Q: The target is a KEOPS complex subunit from Euryarchaeota, possibly just one domain of it: MYRIKVKLSFFFNSEKTAEAYYNGIYVDNKPFKGTSISTRIYKETLEVESESESIGTLKNTVDDIIACVEAIRKTLVL
The starting design is a 75-residue minibinder: SRAWRNVGRHWARAGGIRGLFAALRRFLRRLRDAARRGDDAAVDRAIEDFRRSPPRRPSAAPPDAVAVEVEFQAN

Here is the predicted structure of the unmutated complex.
């Protein structure tokens, strides 16, 4: 049995942009069975960390976080 | 429980972030598939390949930079 932890650190050039991503990720990425998600923000840095005893569940969580980041990026570009 | 083993730490600036995401997603898929079949050697190969595979040539994308850290524990 394997446990896995992934930490994504996002660096922005403004606190407002970091907050926009924080709010979008926090709202859309709630933990469920066997997986934890921690979303933290400090100035222009956003950290998203997930841990699971299921690699498949962790992969799905990471895929969702990446999709969320891409969706926010498209919104902010418009 | 056993100590966490650091699999790797990778970093990319704006243009390389998409490549880093692709590498991370490929690594997690390989790890999942190897773990499902109980193939510890394939797990080790996936970890080694991720450590050695830098992000591909970048294209522009926000955020300005991304760092990825992966830790792994076998029981």
Where do they meet?

A: Binder residues 64 to 75 run along the target's first strand, making backbone hydrogen bonds between target M1 and F11. The binder's first helix lies against a target helix carrying I55, K59, V62, D63 and I66. All structures and binding effects here are computational predictions, with no experimental measurements behind them. Each candidate is built on, and compared with, the best design so far, called the template.

Q: Following A35W+D64L+V70D, how does the binder compare with the starting template?

A: It is predicted to bind far worse. No reliable pose emerges, so explanations are tentative. V70D puts a charge where valine meets the hydrophobic target I4 and V6, and A35W may crowd target Y2. D64L also replaces a loop residue that hydrogen-bonds to the target backbone.

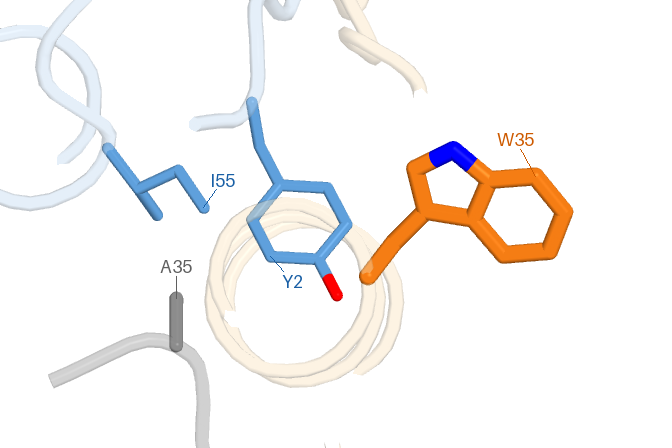
A35W near target Y2 and I55, overlaid on the earlier pose, with the old side chain gray, the new one orange and target residues blue. Dashes in these pictures mark polar contacts in a single prediction; the discussion ignores those that don't recur across predictions.

Q: Suppose L28F+D64V goes in. What happens to binding?

A: Predicted binding decreases. In the helix, F28 keeps leucine's contacts with target K59 and V62 and also reaches I4, V6 and L58. Binder V70 loses target V6, however, perhaps displaced by the ring. V64 still touches target F12 but gives up the hydrogen bonds to F11 and N13.

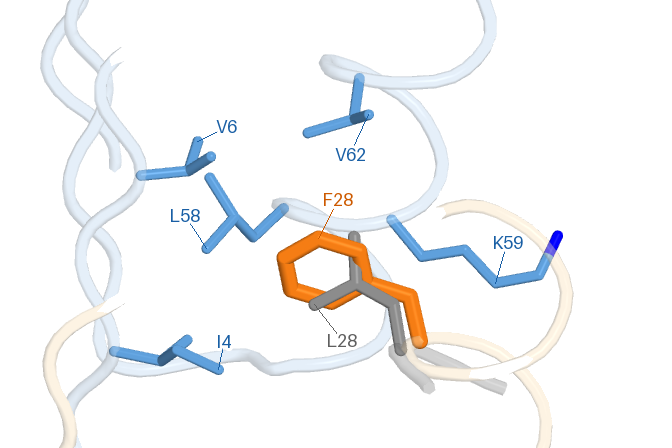
L28F among target I4, V6, L58, K59 and V62.

Q: Would R56E+A67L tighten or loosen the grip?

A: Tighten it, by prediction, and this becomes the template. L67 keeps the backbone bond to target S9, while loop position 56 has no lasting target contact either way. Binder W11 now meets target F11, and binder N75 rests against target M1. The benefit may be indirect, perhaps because leucine suits a strand better than alanine does.

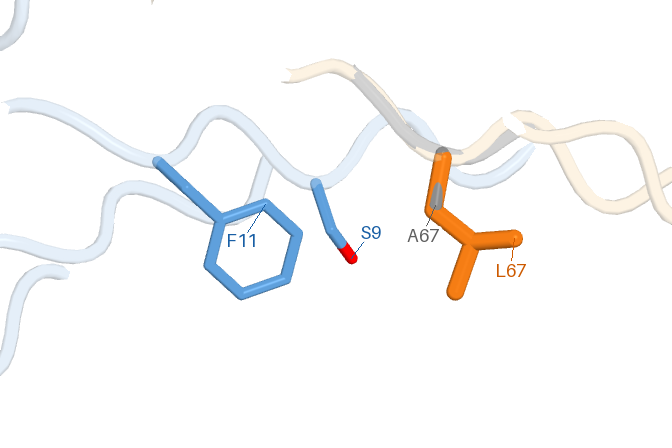
A67L beside target S9 and F11.

Q: Characterise the binding outcome of R25H+L31I+P63W.

A: Severely impaired binding is predicted. Helix position 25 trades its salt bridge with target D63 for a hydrogen bond and leaves target I66, consistent with a shorter, mostly neutral side chain. W63 only grazes the target loop. I31 adds target I4, but binder V70 loses both I4 and V6.

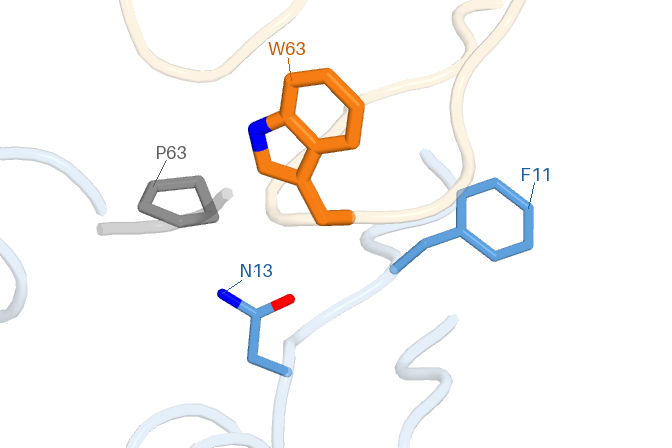
P63W near target F11 and N13, with the old binder overlaid on the new pose.

Q: Does F21Y+Q73L gain or lose affinity?

A: It loses predicted affinity. Binder Y21 retains target F10 and I66 and adds E70, which also forms a salt bridge with binder R18. L73 keeps its backbone bond to target R3 but no longer lies against it. That loss, or a hydroxyl beside a hydrophobic patch, could outweigh the gains.

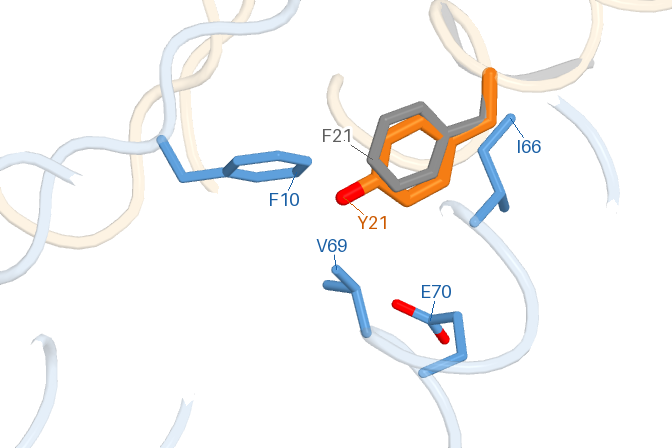
F21Y with target F10, I66, V69 and E70.

Q: How does W4A+F27Q+L28I compare with the template?

A: It binds far worse in the model. Alanine loses the contacts that W4 spreads across target R3, I4, K5 and E51. In the helix, Q27 loses a faint touch on target I4, and I28 leaves target K59 and V62, merely brushing I55. The combined loss of hydrophobic contact probably matters.

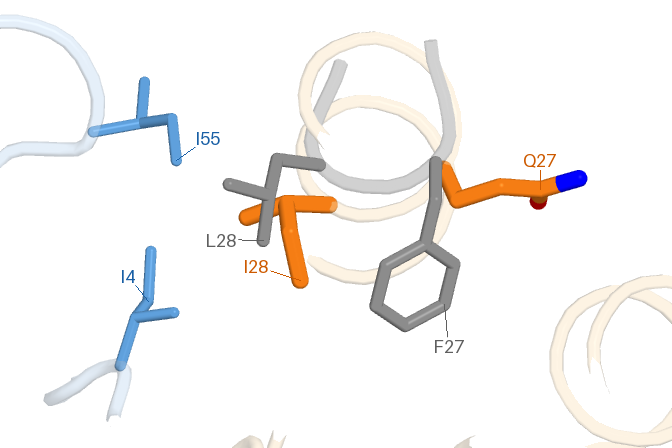
L28I+F27Q near target I4 and I55, with the old binder overlaid on the new pose.

Q: What happens to binding with A61D+F72Q?

A: It is expected to decrease. Loop residue D61 gains a salt bridge with target R73, but strand position 72 moves from target Y2 to I4, and binder W4 and V70 both lose I4. The new charge pair may be too little compensation for the lost aromatic contact.

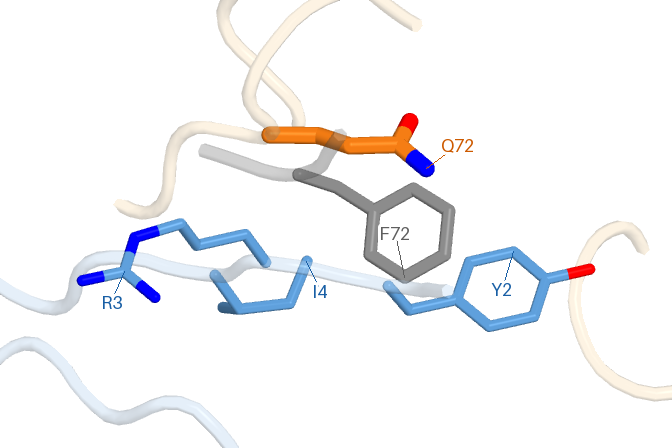
F72Q beside target Y2, R3 and I4.

Q: Would E69K+N75D tighten or loosen the hold?

A: Tighten it, according to the model, and both substitutions carry forward. The backbone bonds from position 69 to target K7 and from 75 to target M1 persist, while some packing against target M1 and F11 disappears. These contacts do not explain the gain.

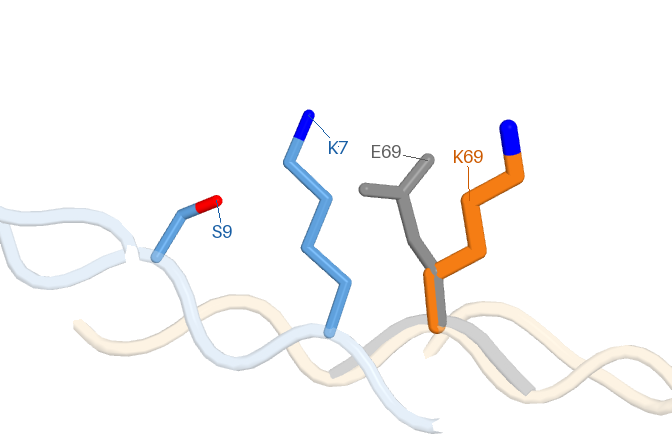
E69K beside target K7 and S9.

Q: How would you characterise R29L+Q73M?

A: Greatly impaired binding, as computed. L29 still touches target K59, and M73 preserves both the backbone bond and the packing with target R3. Binder R32 loses target K59, while binder F72 gains target I4. Such modest changes leave the size of the drop unexplained.

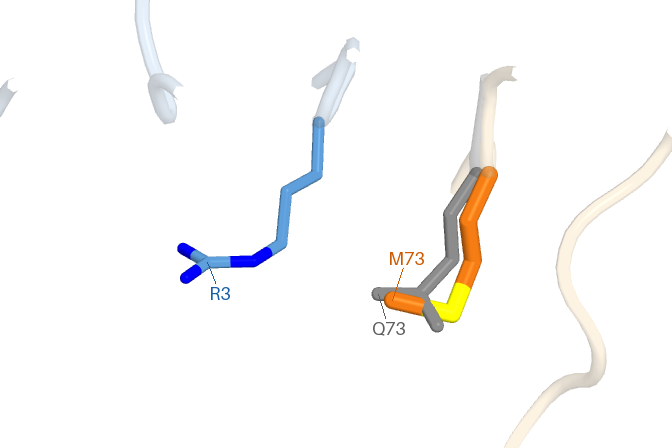
Q73M beside target R3.

Q: Is affinity gained or lost with R32E+A65G+L67T?

A: A large loss is predicted. E32 replaces a like-charge approach to target K59 with a salt bridge, but the pose shifts. Position 67 now bonds to target F11 instead of S9, binder K69 takes over S9, and G65 loses its backbone bond. The strand appears to slip out of register, which a favorable charge pair may not offset.

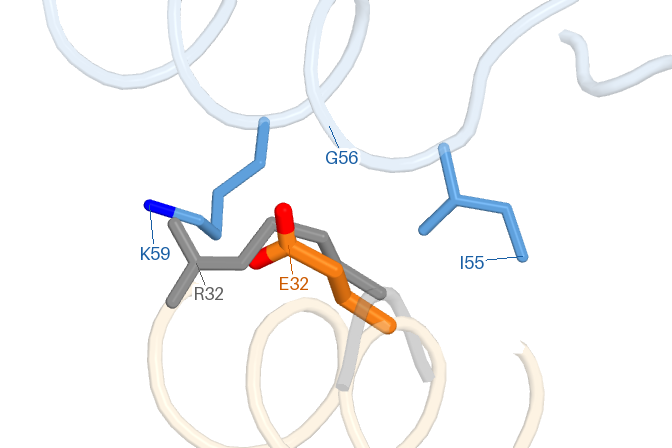
R32E with target I55, G56 and K59.

Q: Following D49A+P63Y, how does the candidate compare?

A: It is predicted to bind worse. Position 49, in the second helix, has no stable target contact before or after. Y63 only skims target F11 and N13, whereas proline sits against N13, and binder Q73 loses its packing with target R3. A less rigid loop or an altered binder fold could be responsible.

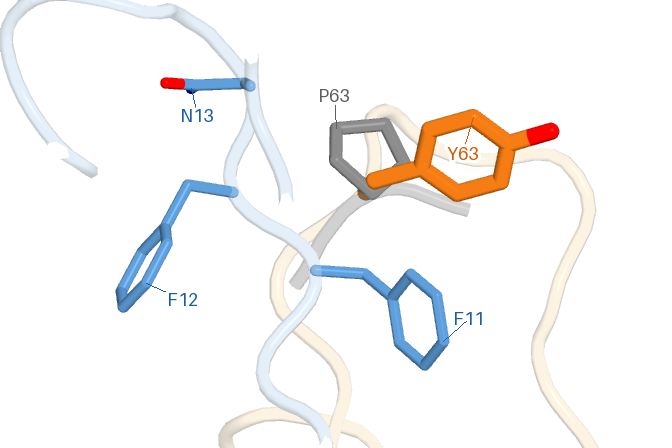
P63Y near target F11, F12 and N13.

Q: Suppose W11L+A65I is introduced. What happens?

A: Modelled binding decreases. L11 loses tryptophan's contact with target F11. I65 exchanges its backbone bond to that residue for contacts with target F10, F12, Y21 and R73. The binder shifts, and its W4 leaves target R3, K5 and E51, suggesting that the added bulk fits only at a cost elsewhere.

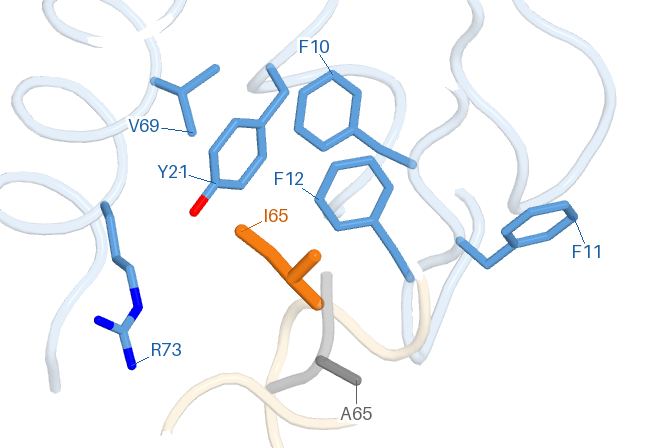
A65I among target F10, F11, F12, Y21, V69 and R73, with the old binder overlaid on the new pose.

Q: Would P63I+F72D tighten or loosen the grip?

A: Loosen it greatly, by prediction. D72 loses the ring's contact with target Y2 and hardly reaches R3 or I4, while I63 makes only glancing contact with the target loop. Binder V70 and Q73 lose packing too. As with glutamine, a polar side chain seems poorly suited to position 72.

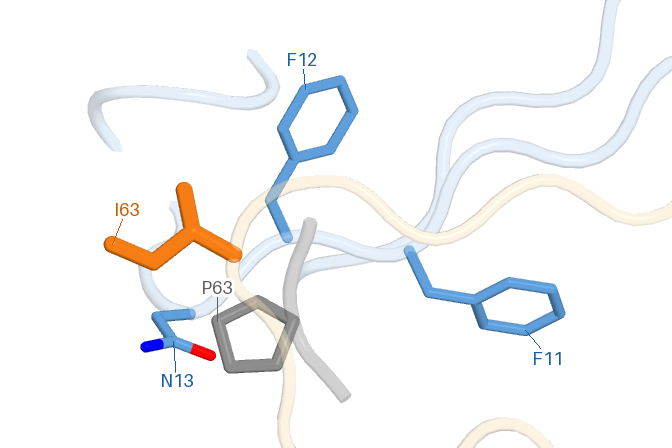
P63I near target F11, F12 and N13, with the old binder overlaid on the new pose.

Q: Characterise the outcome of F21V+L28F.

A: Predicted binding is badly impaired. V21 loses target F10 and scarcely reaches I66, while F28 adds target L58. The pose moves, taking binder W4 off target R3, I4 and E51. Shrinking one helix position and enlarging another may spoil the fit even though both stay hydrophobic.

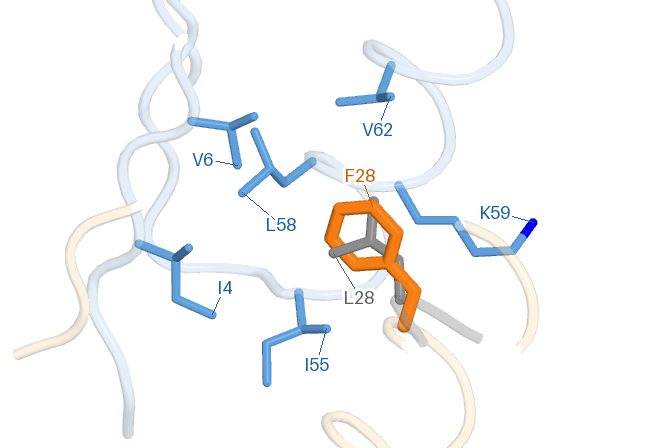
L28F with target I4, V6, I55, L58, K59 and V62.

Q: Does A60S+P63K+A65G gain or lose affinity?

A: It gains predicted affinity and becomes the template. Loop position 60 remains without a regular target partner, K63 trades proline's contact with target N13 for light touches along that loop, and G65 keeps the backbone bond to target F11. Nothing here accounts for the gain, though it shows that A65G need not disrupt the strand pairing.

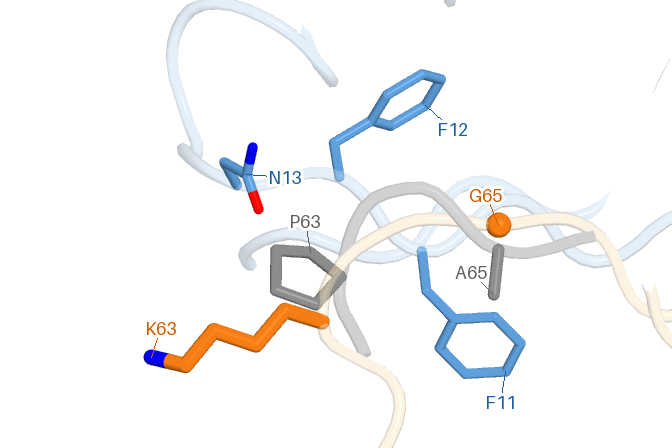
A65G+P63K beside target F11, F12 and N13.

Q: How does F21V+L24Y compare with that template?

A: It is expected to bind far worse, and its placement is too uncertain to assign contacts. In the template, F21 covers target F10, I66 and V69, and L24 meets target V62. Valine may leave a gap while tyrosine crowds the space between the helices.

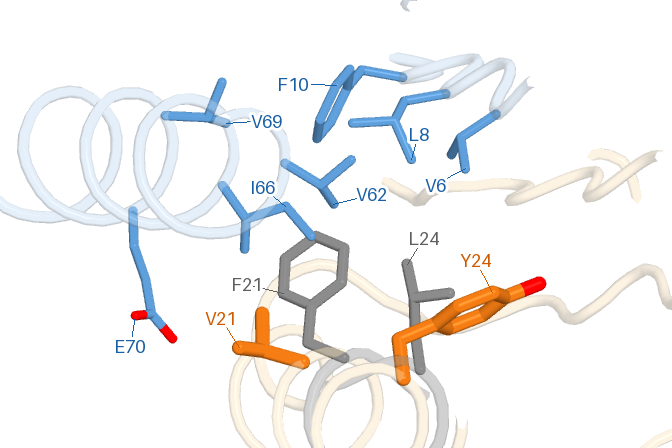
F21V+L24Y with target V6, L8, F10, V62, I66, V69 and E70.

Q: What happens to binding with L31A+Q73R?

A: Predicted binding stays about the same, so the template is kept. A31 holds target I55 but loses I4, and binder A35 gains target Y2. The new arginine preserves the backbone bond and packing with target R3 despite their like charges. Both substitutions seem tolerated, although opposing effects could cancel.

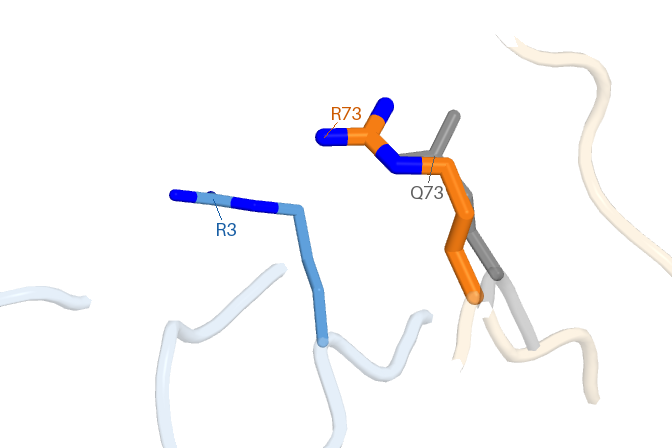
Q73R beside target R3.

Q: Would W4D+G65M+Q73E tighten or loosen the hold?

A: Loosen it, in the model. D4 loses tryptophan's contacts with target R3, I4, K5 and E51, plausibly the main cost. M65 keeps the backbone bond to target F11. E73 keeps its own to target R3 but loses the packing, and no salt bridge appears despite the opposite charges.

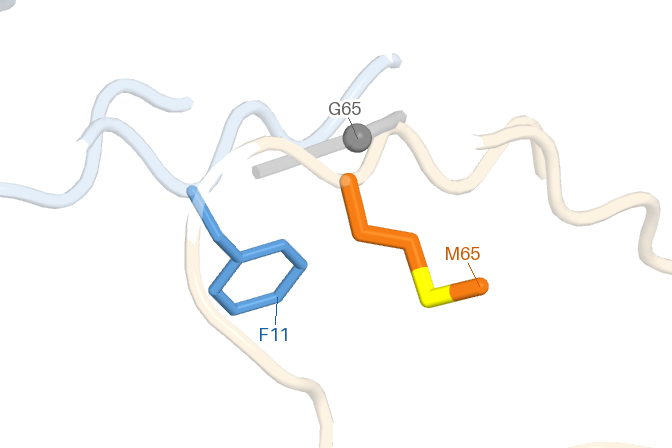
G65M beside target F11.

Q: Characterise the binding outcome of L28E+V66S+L67H.

A: Strongly impaired binding is predicted. E28 leaves target K59 and V62 for I55, S66 loses target F10, and H67 loses the backbone bond to target S9. The binder repositions, with its F21 moving from target F10 and I66 to L58 and K59. Polar groups probably fit this hydrophobic seam poorly.

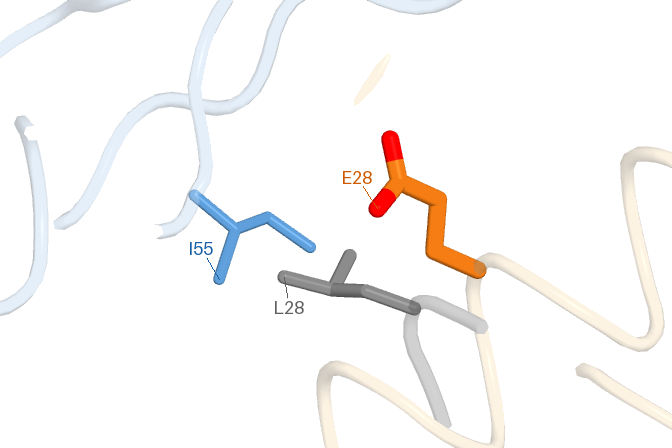
L28E near target I55, with the old binder overlaid on the new pose.

Q: Which design is best overall?

A: The one carrying R56E+A60S+P63K+A65G+L67 and the rest of the retained set, in full R56E+A60S+P63K+A65G+A67L+E69K+N75D, which is predicted to bind far better than the start and has a confidently modelled interface. Its sequence is: SRAWRNVGRHWARAGGIRGLFAALRRFLRRLRDAARRGDDAAVDRAIEDFRRSPPERPSSAPKDGVLVKVEFQAD

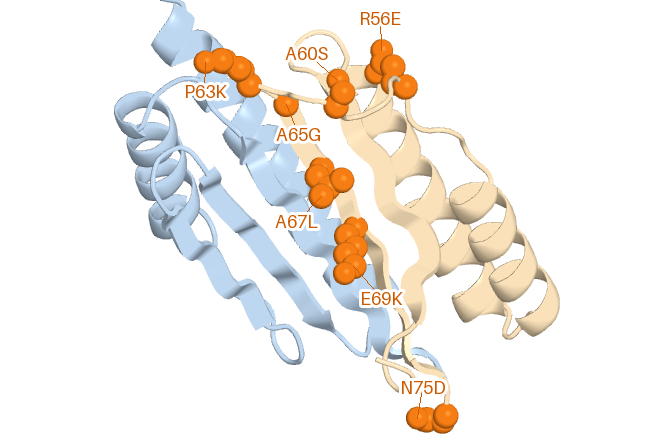
The final complex, with the target pale blue, the binder pale orange and side chains that differ from the start as orange spheres.

Q: What does this target want from a binder?

A: The predictions favor a strand paired in register, with binder positions 65, 67, 69, 71, 73 and 75 bonding to the backbone of target F11, S9, K7, K5, R3 and M1. Between them, they favor hydrophobic side chains: valines at 66 and 70 against target F10 and V6, and an aromatic ring at 72 against target Y2 and I4.

On the helix, they favor phenylalanine at 21 against target F10, I66 and V69, leucines at 24 and 28 around target V62, and arginine at 25 paired with target D63. Tryptophans at 4 and 11 cover opposite ends of the target strand.

Every candidate combines substitutions, so these individual preferences are inferences. The predicted gains come from changes to loops and backbone-pairing positions that leave the hydrophobic core alone. The predictions argue against putting polar groups in that core, resizing positions 21, 24 or 28, removing W4, or accepting a new salt bridge at the expense of packing or strand register.